Researcher: The target is a bacterial arsenate reductase: MQTVIFACVHNAGRSQMAAAFFNLLADPSEARAVSAGTAPALRVHPEVLEVMKEMGIDLSETRPQKLTDELARQGQLLITMGCGDQCPYVPGLRRDDWPLPDPKGRSIEEVRNVRNEIRTRVYDLLKAEGLSLAESLHGRAGPPPDHSGANKDPGA

The starting binder is a nanobody, numbered sequentially along its chain: EVQLVESGGGLVQPGGSLRLSCAASGFTFSKFWMSWVRQAPGKGLEWIGRILTSGGTDYNPSLKSLVTISRDNSKNTLYLQMNSLRAEDTATYYCARYRLPIPPRDEPLLEEEFYWGQGTTVTVSS

A model of the two together, with the target as the first chain:
Amino acid sequence: MQTVIFACVHNAGRSQMAAAFFNLLADPSEARAVSAGTAPALRVHPEVLEVMKEMGIDLSETRPQKLTDELARQGQLLITMGCGDQCPYVPGLRRDDWPLPDPKGRSIEEVRNVRNEIRTRVYDLLKAEGLSLAESLHGRAGPPPDHSGANKDPGA
Amino acid sequence: EVQLVESGGGLVQPGGSLRLSCAASGFTFSKFWMSWVRQAPGKGLEWIGRILTSGGTDYNPSLKSLVTISRDNSKNTLYLQMNSLRAEDTATYYCARYRLPIPPRDEPLLEEEFYWGQGTTVTVSS
């Protein structure tokens, strides 16, 4: 079981979106994500709630939390998004940085662009770490079957 | 098991309109993005467009003026409305569910990203 930590300053935008995508895509038997902030806000930003709702993800009950040393020690990988020098250093914890703009106060279109970049980066992270996707529960996609009805006969 | 069953295909005259339906079962329909894809005889797959769980749509730019995708989550049904049909729109039309609840990118790899329906054939001819 791997725990990936996504962190930004307020835990109200970027890190919330990243953790939500990670937990939706990853096989939960292999990996999970948590998110935190070095100076957590009281709630997820309204614009972030809106753009995630557009994708069918409801963050309205999610609360920002502090990136404590205790939480950082529980992880195997820390991904930072704008809190670099304020995030704790934990010996042995692998780190990476995603240079993404803070969505606070930006137009809804700019927030969508950050959301979409995070979505892509999370997928690429799962592949780079060799982690299974939840897709394995739905089988492999393939080319379309013929219309002749033979596509309902799996090899008889 | 995921099942997608298209209907509404058939013969239509040039300039006519047609509405295709796709009945979905075996999964929570409202939680997945859906696409329409077509294949003309002897040609490759052509992505038509998609509808997100939010109801938002994205279309192939070359087809945008001719098609409308909608969904009815209460009926587990995906729709494709086609207008001003031409002979070149003759094809097998496939309903497709995205493999993942959130696809990794906006540009799908058609052979790798979908569970496919059986298809329904549309012939545009006088």

Modeller: All structures and outcomes here are computed predictions, with no confirmation by experiment.

Researcher: The first candidate is L52→N/I102→F. Binder L52, in CDR2, has no steady contact, while I102, in CDR3, lies against target F21, L24, M55, I57 and R119. What happens?

Modeller: It is predicted to bind better and becomes the template. The pose shifts, N52 hydrogen-bonds to the backbone of target E54, and F102 exchanges target I57 for L25, though binder R105 loses its salt bridge to target D124. The ring may fill this largely hydrophobic patch better, but neither mutation can take sole credit.

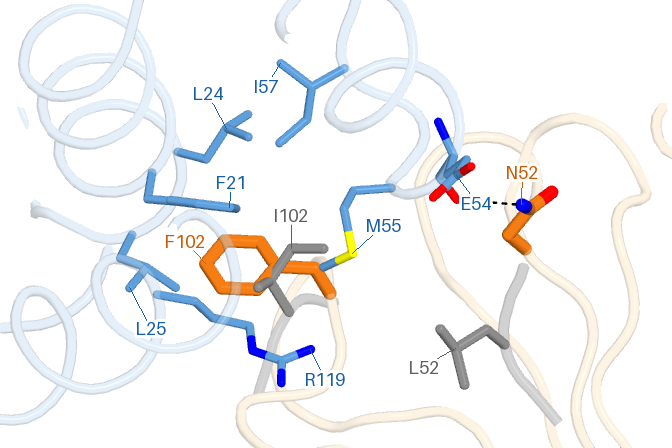
L52→N/I102→F is shown near target F21, L24, E54 and M55, with old side chains gray, new ones orange and target residues blue. These views use one predicted model apiece and draw its polar contacts as dashes; the text counts only contacts that most of the models share.

Researcher: What about F102→I/E111→F? Binder F102 occupies that patch, and E111, also in CDR3, has no stable partner.

Modeller: Computed binding goes down sharply, and no reliable pose emerges. Losing the ring is a plausible cause, although E111→F may contribute.

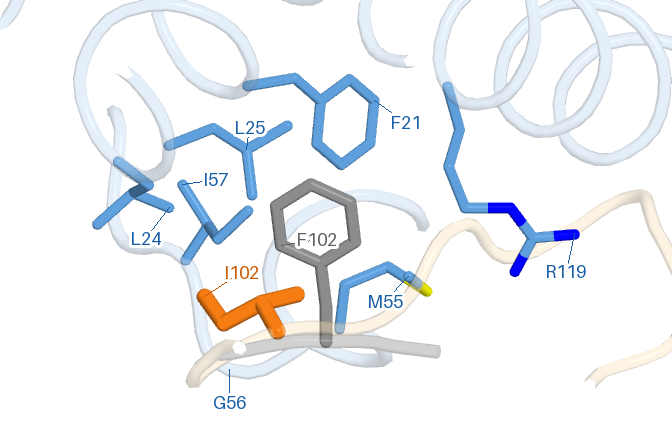
F102→I is overlaid on the template's pose beside target F21, L24, L25 and M55.

Researcher: And F102→K alone, replacing the ring that touches target F21, L24, L25, M55 and R119?

Modeller: This candidate is predicted to bind far worse and cannot be placed with confidence. Burying a charge among hydrophobic residues, close to the positive target R119, is probably costly.

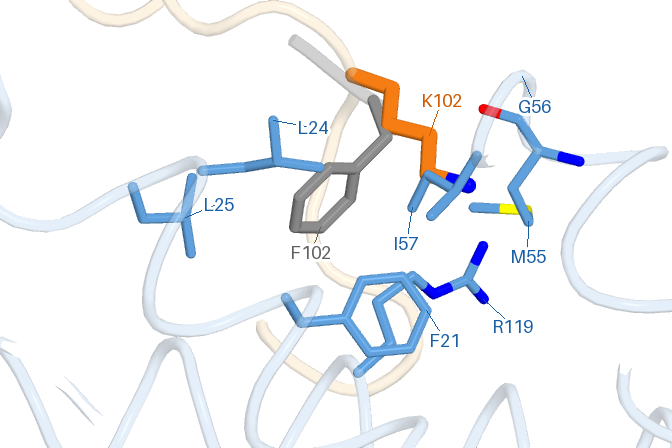
F102→K is overlaid on the template's pose near target F21, L24, M55 and R119.

Researcher: Binder F114, late in CDR3, only grazes target A141 and G142. What does F114→A do?

Modeller: Computed binding goes up greatly, making this the template. In a shifted pose, A114 forms a backbone-to-backbone hydrogen bond with target G142. Binder W33 and T53 gain bonds to the backbone of target E54, and T53 also to that of target K53. Removing a bulky, little-used ring may let the binder settle closer.

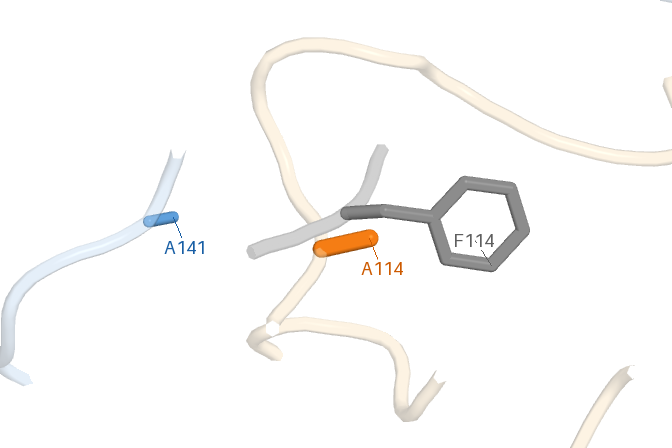
F114→A is shown beside target A141.

Researcher: Its neighbour E113 just brushes target A141. How does E113→F fare?

Modeller: It is predicted to bind better and is carried forward in the template. F113 has no steady target contact, but binder R99 gains a hydrogen bond to the backbone of target G139. The effect may be indirect, through the shape of CDR3.

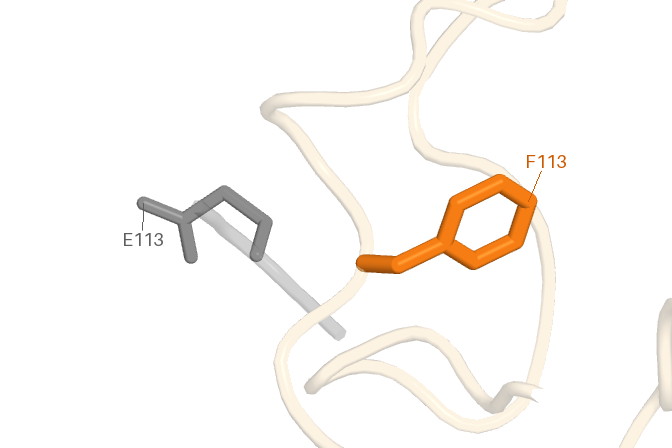
E113→F is shown with the earlier binder laid onto the new pose and no target residue near enough to draw.

Researcher: Back in CDR2, binder S54 rests against target E54. What comes of S54→L?

Modeller: Computed binding goes down. The leucine lies against target K53 and G56 instead. Binder R99 loses its bonds to target L137 and G139, and binder R105 loses the salt bridge to target D124, which the template had regained. Accommodating the larger side chain may disturb these distant contacts.

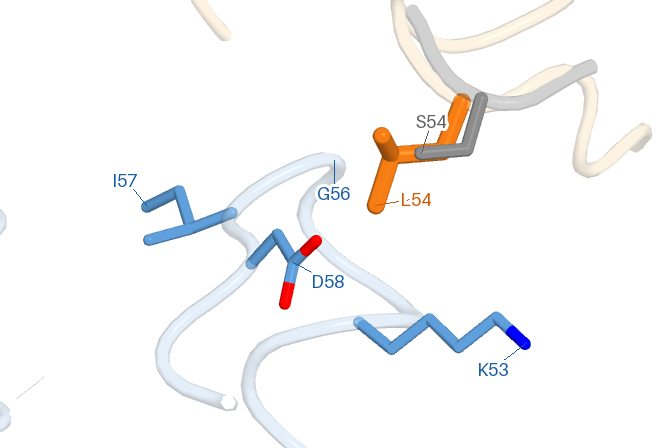
S54→L is shown near target K53, G56, I57 and D58, with the template laid onto the new pose.

Researcher: Binder R105, in CDR3, pairs with target D124 but also sits near the like-charged target K127. What does R105→Q give?

Modeller: The candidate is predicted to bind worse. Glutamine only skims target R119 and T120, and binder P104 loses its backbone bond to target T120. The salt bridge seems to outweigh any repulsion from target K127.

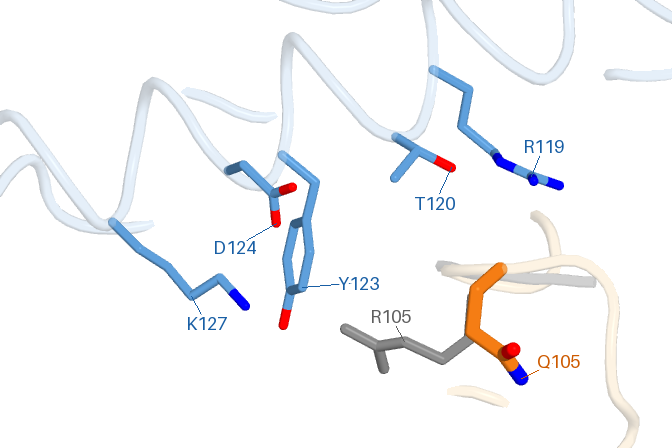
R105→Q is shown with target R119, T120, D124 and K127.

Researcher: Next door is P104→Q. This proline leans on target Y123, and its backbone hydrogen-bonds to target R119 and T120.

Modeller: Computed binding goes down a long way. Q104 keeps those contacts, but the pose shifts, binder R105 loses its salt bridge, and binder R99 trades bonds to target L137 and G139 for one to Y123. Proline's rigidity probably holds the loop in a useful shape.

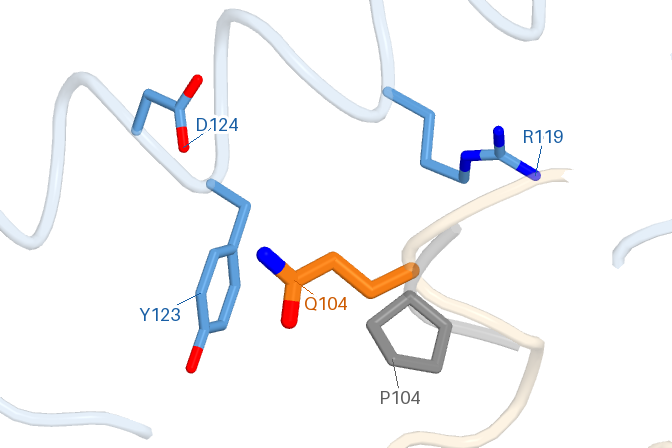
P104→Q is shown beside target R119, Y123 and D124.

Researcher: How about K31→R/R99→S? Binder K31, in CDR1, touches target G56 and bonds to its backbone. R99, in CDR3, bonds to the backbone of target L137, H138 and G139.

Modeller: That pair is predicted to bind much worse. R31 hardly meets target M55 and G56, and S99 scarcely reaches target L137. Serine looks too short to replace arginine's hydrogen bonds, but both sites lose contacts, so the cost cannot be assigned to one.

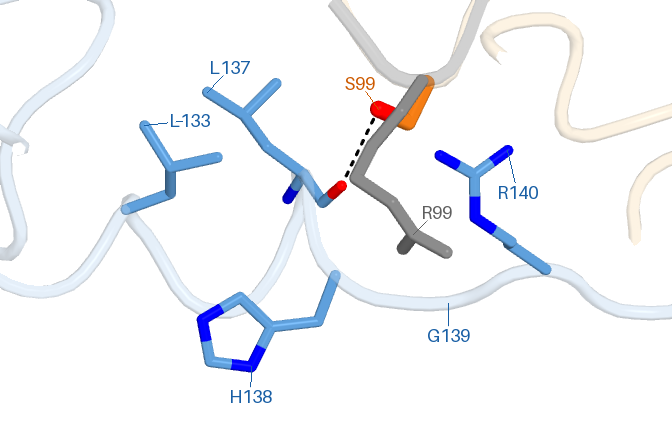
R99→S is shown with target L137, H138 and G139.

Researcher: F102→L puts a different hydrophobic residue where the ring meets target F21, L24, L25, M55 and R119. What is the result?

Modeller: Computed binding goes down steeply, with no trustworthy pose. Hydrophobicity alone appears insufficient, and the patch probably needs the size and flat face of the ring.

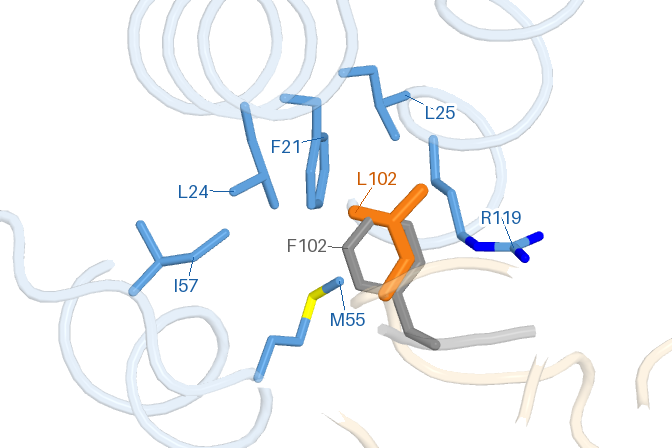
F102→L is shown among target F21, L24, L25, M55 and R119.

Researcher: Consider W33→F/P101→R. Binder W33, in CDR1, touches target M55 and bonds to the backbone of target E54, while P101, in CDR3, contacts target L137.

Modeller: It is predicted to bind far worse, and its placement is too uncertain to read contacts from. Phenylalanine lacks tryptophan's hydrogen-bond donor, and arginine brings charge and flexibility beside a leucine. Either could be responsible.

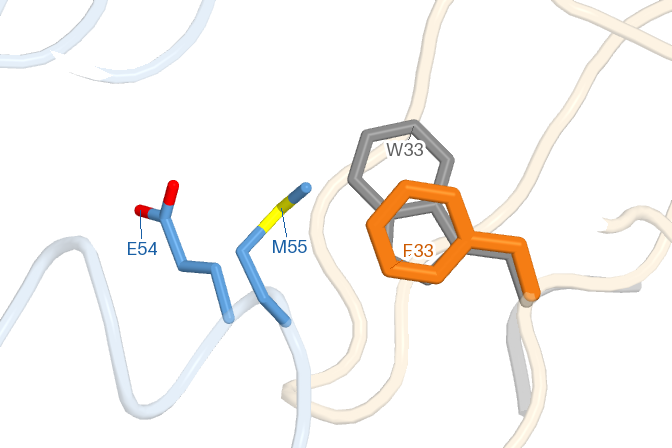
W33→F is overlaid on the template's pose beside target E54 and M55.

Researcher: Binder P108, in CDR3, makes no lasting target contact. What happens with P108→G?

Modeller: Computed binding is about unchanged, and the template stays. The pose shifts and G108 makes a backbone-to-backbone bond with target D153, while binder R99 lets go of target L137 and G139, and binder F102 of target L25. Gains and losses may cancel.

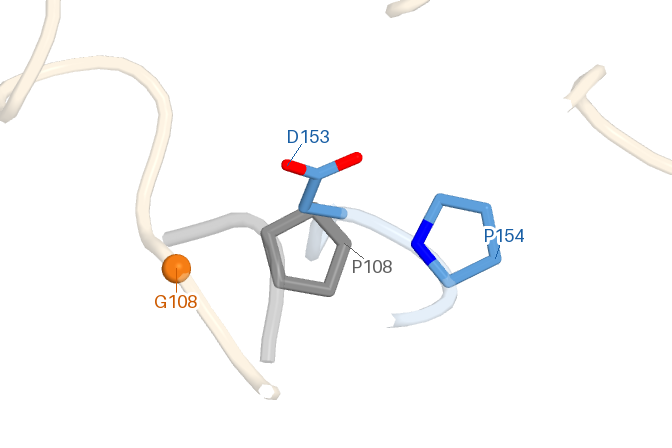
P108→G is shown near target D153 and P154.

Researcher: And R105→D/P108→G, changing that same proline together with the partner of target D124?

Modeller: This one is predicted to bind much worse. D105 only brushes target R119 and T120, and G108 finds no steady partner. Since P108→G alone is about neutral, the likely cause is the aspartate, which removes the salt bridge and brings a negative charge near target D124.

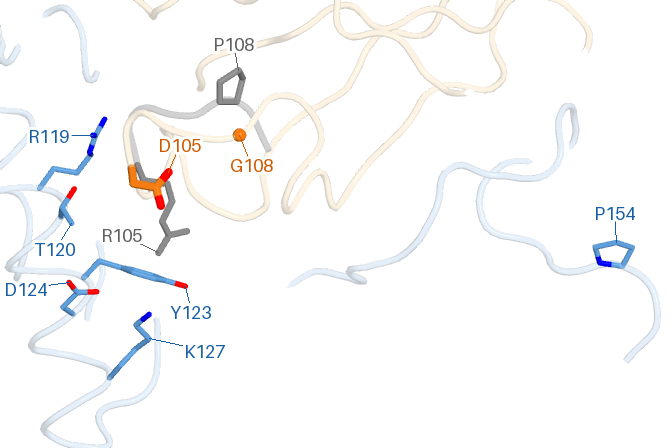
R105→D/P108→G is shown with target R119, T120, D124, K127 and P154.

Researcher: In the current template, binder N52 sits against target E54. What does N52→K do?

Modeller: Computed binding goes down heavily. Despite its opposite charge, lysine makes no steady contact with that glutamate, and binder W33 and T53 lose hydrogen bonds to the target backbone at K53 and E54. A long side chain may keep these loops from seating closely.

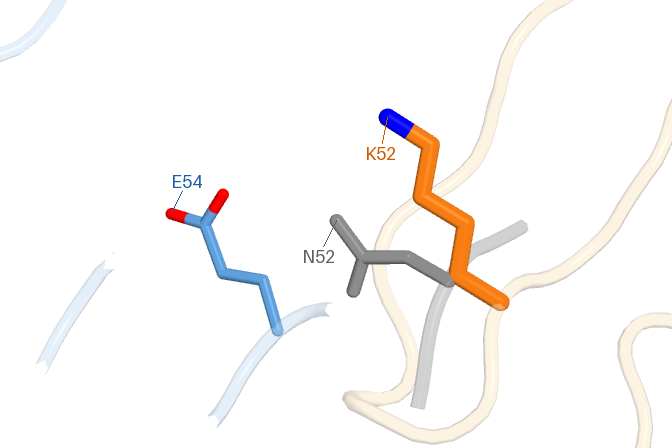
N52→K is shown beside target E54.

Researcher: What about R105→A, which shortens the side chain lying by target D124 and K127?

Modeller: The candidate is predicted to bind far worse. Alanine makes only glancing contact with target R119 and T120, and binder T53 and R99 lose some hydrogen bonding. The missing salt bridge may loosen the wider interface.

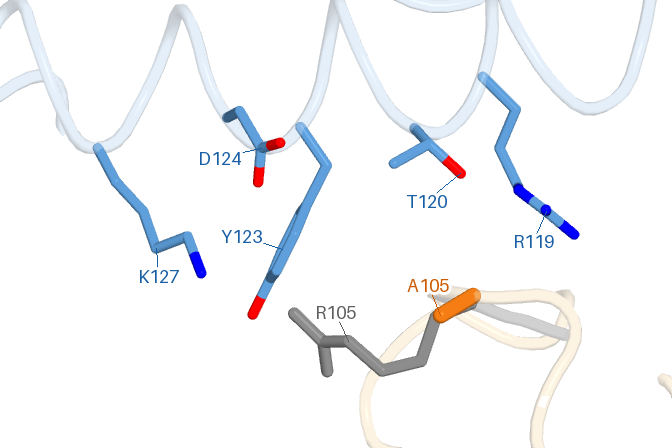
R105→A is shown with target R119, T120, D124 and K127.

Researcher: Take R99→F/L109→K. Binder R99 bonds to the target backbone from L137 to G139, while L109, also in CDR3, has no regular partner.

Modeller: Computed binding goes down by a wide margin. The pose shifts, F99 lies against target L133, L137 and H138, and K109 has no steady contact. Packing seems a poor substitute for arginine's hydrogen bonds, though an effect of L109→K cannot be excluded.

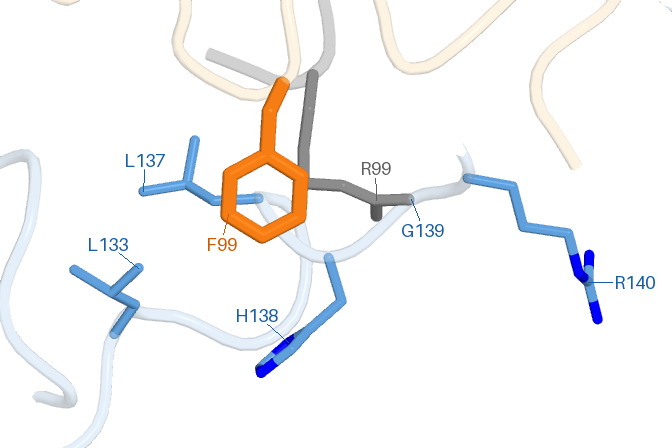
R99→F is shown near target L133, L137, H138 and G139.

Researcher: S54→L/R99→L changes the serine touching target E54 and that same backbone-binding arginine. How does it compare?

Modeller: It is predicted to bind much worse than the template. L54 meets target K53 and G56, L99 rests on target L137, and binder R105 loses its salt bridge. The drop exceeds that of S54→L alone, suggesting that losing R99's hydrogen bonds adds its own cost.

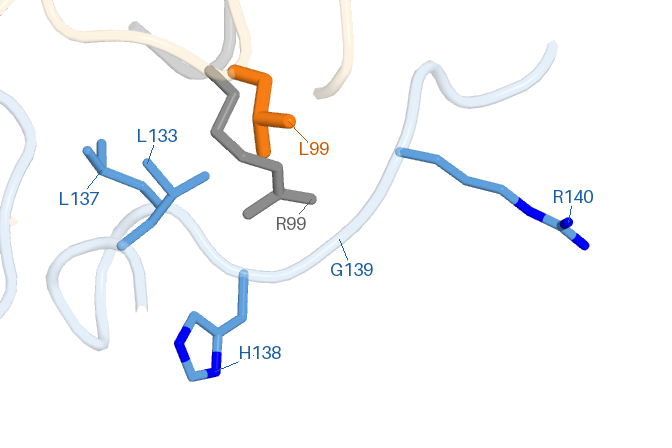
R99→L is shown beside target L137, H138 and G139.

Researcher: And R105→L, a hydrophobic residue in place of the arginine paired with target D124?

Modeller: Computed binding goes down sharply. Leucine settles against target Y123, while binder N52 and S54 lose touch with target E54, and binder L100 with target L133. As with glutamine, aspartate and alanine, the absent salt bridge is the likely reason.

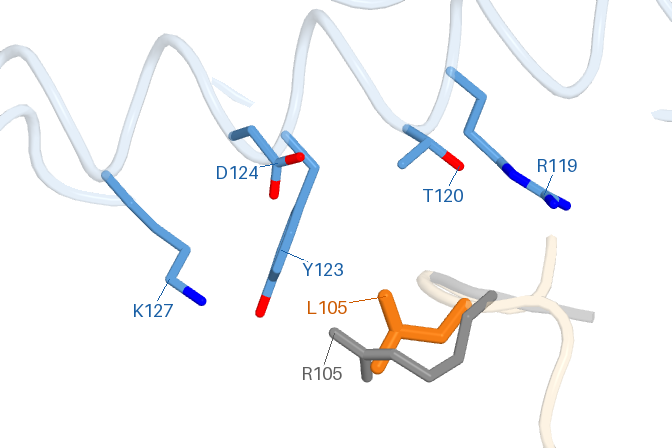
R105→L is shown with target Y123, D124 and K127.

Researcher: Which candidate is best overall?

Modeller: The one carrying L52→N/I102→F/E113→F/F114→A, which is predicted to bind far better than the start: EVQLVESGGGLVQPGGSLRLSCAASGFTFSKFWMSWVRQAPGKGLEWIGRINTSGGTDYNPSLKSLVTISRDNSKNTLYLQMNSLRAEDTATYYCARYRLPFPPRDEPLLEEFAYWGQGTTVTVSS

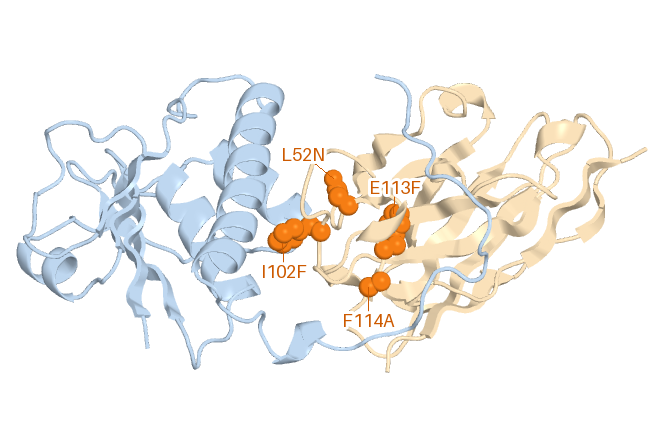
The whole final complex is shown with the target pale blue, the binder pale orange and the side chains that differ from the start as orange spheres.

Researcher: What does this target want from a binder?

Modeller: The predictions favor an interface built around CDR3. They call for an aromatic ring at binder 102 against target F21, L24, L25 and M55, a rigid proline at 104, and arginine at 105 to pair with target D124. Arginine also appears preferred at binder 99, donating hydrogen bonds to the target backbone from L137 to G139, although it is never changed alone.

Around that core, they favor compact polar residues at binder 52 and 54, where binder W33 and T53 bond to the backbone around target E54. A small residue suits binder 114, and phenylalanine is preferred to glutamate at 113, for reasons that direct contacts do not explain. They argue against lysine or a smaller aliphatic residue at binder 102, longer side chains at 52 and 54, and trading the polar contacts of R99 or R105 for hydrophobic packing.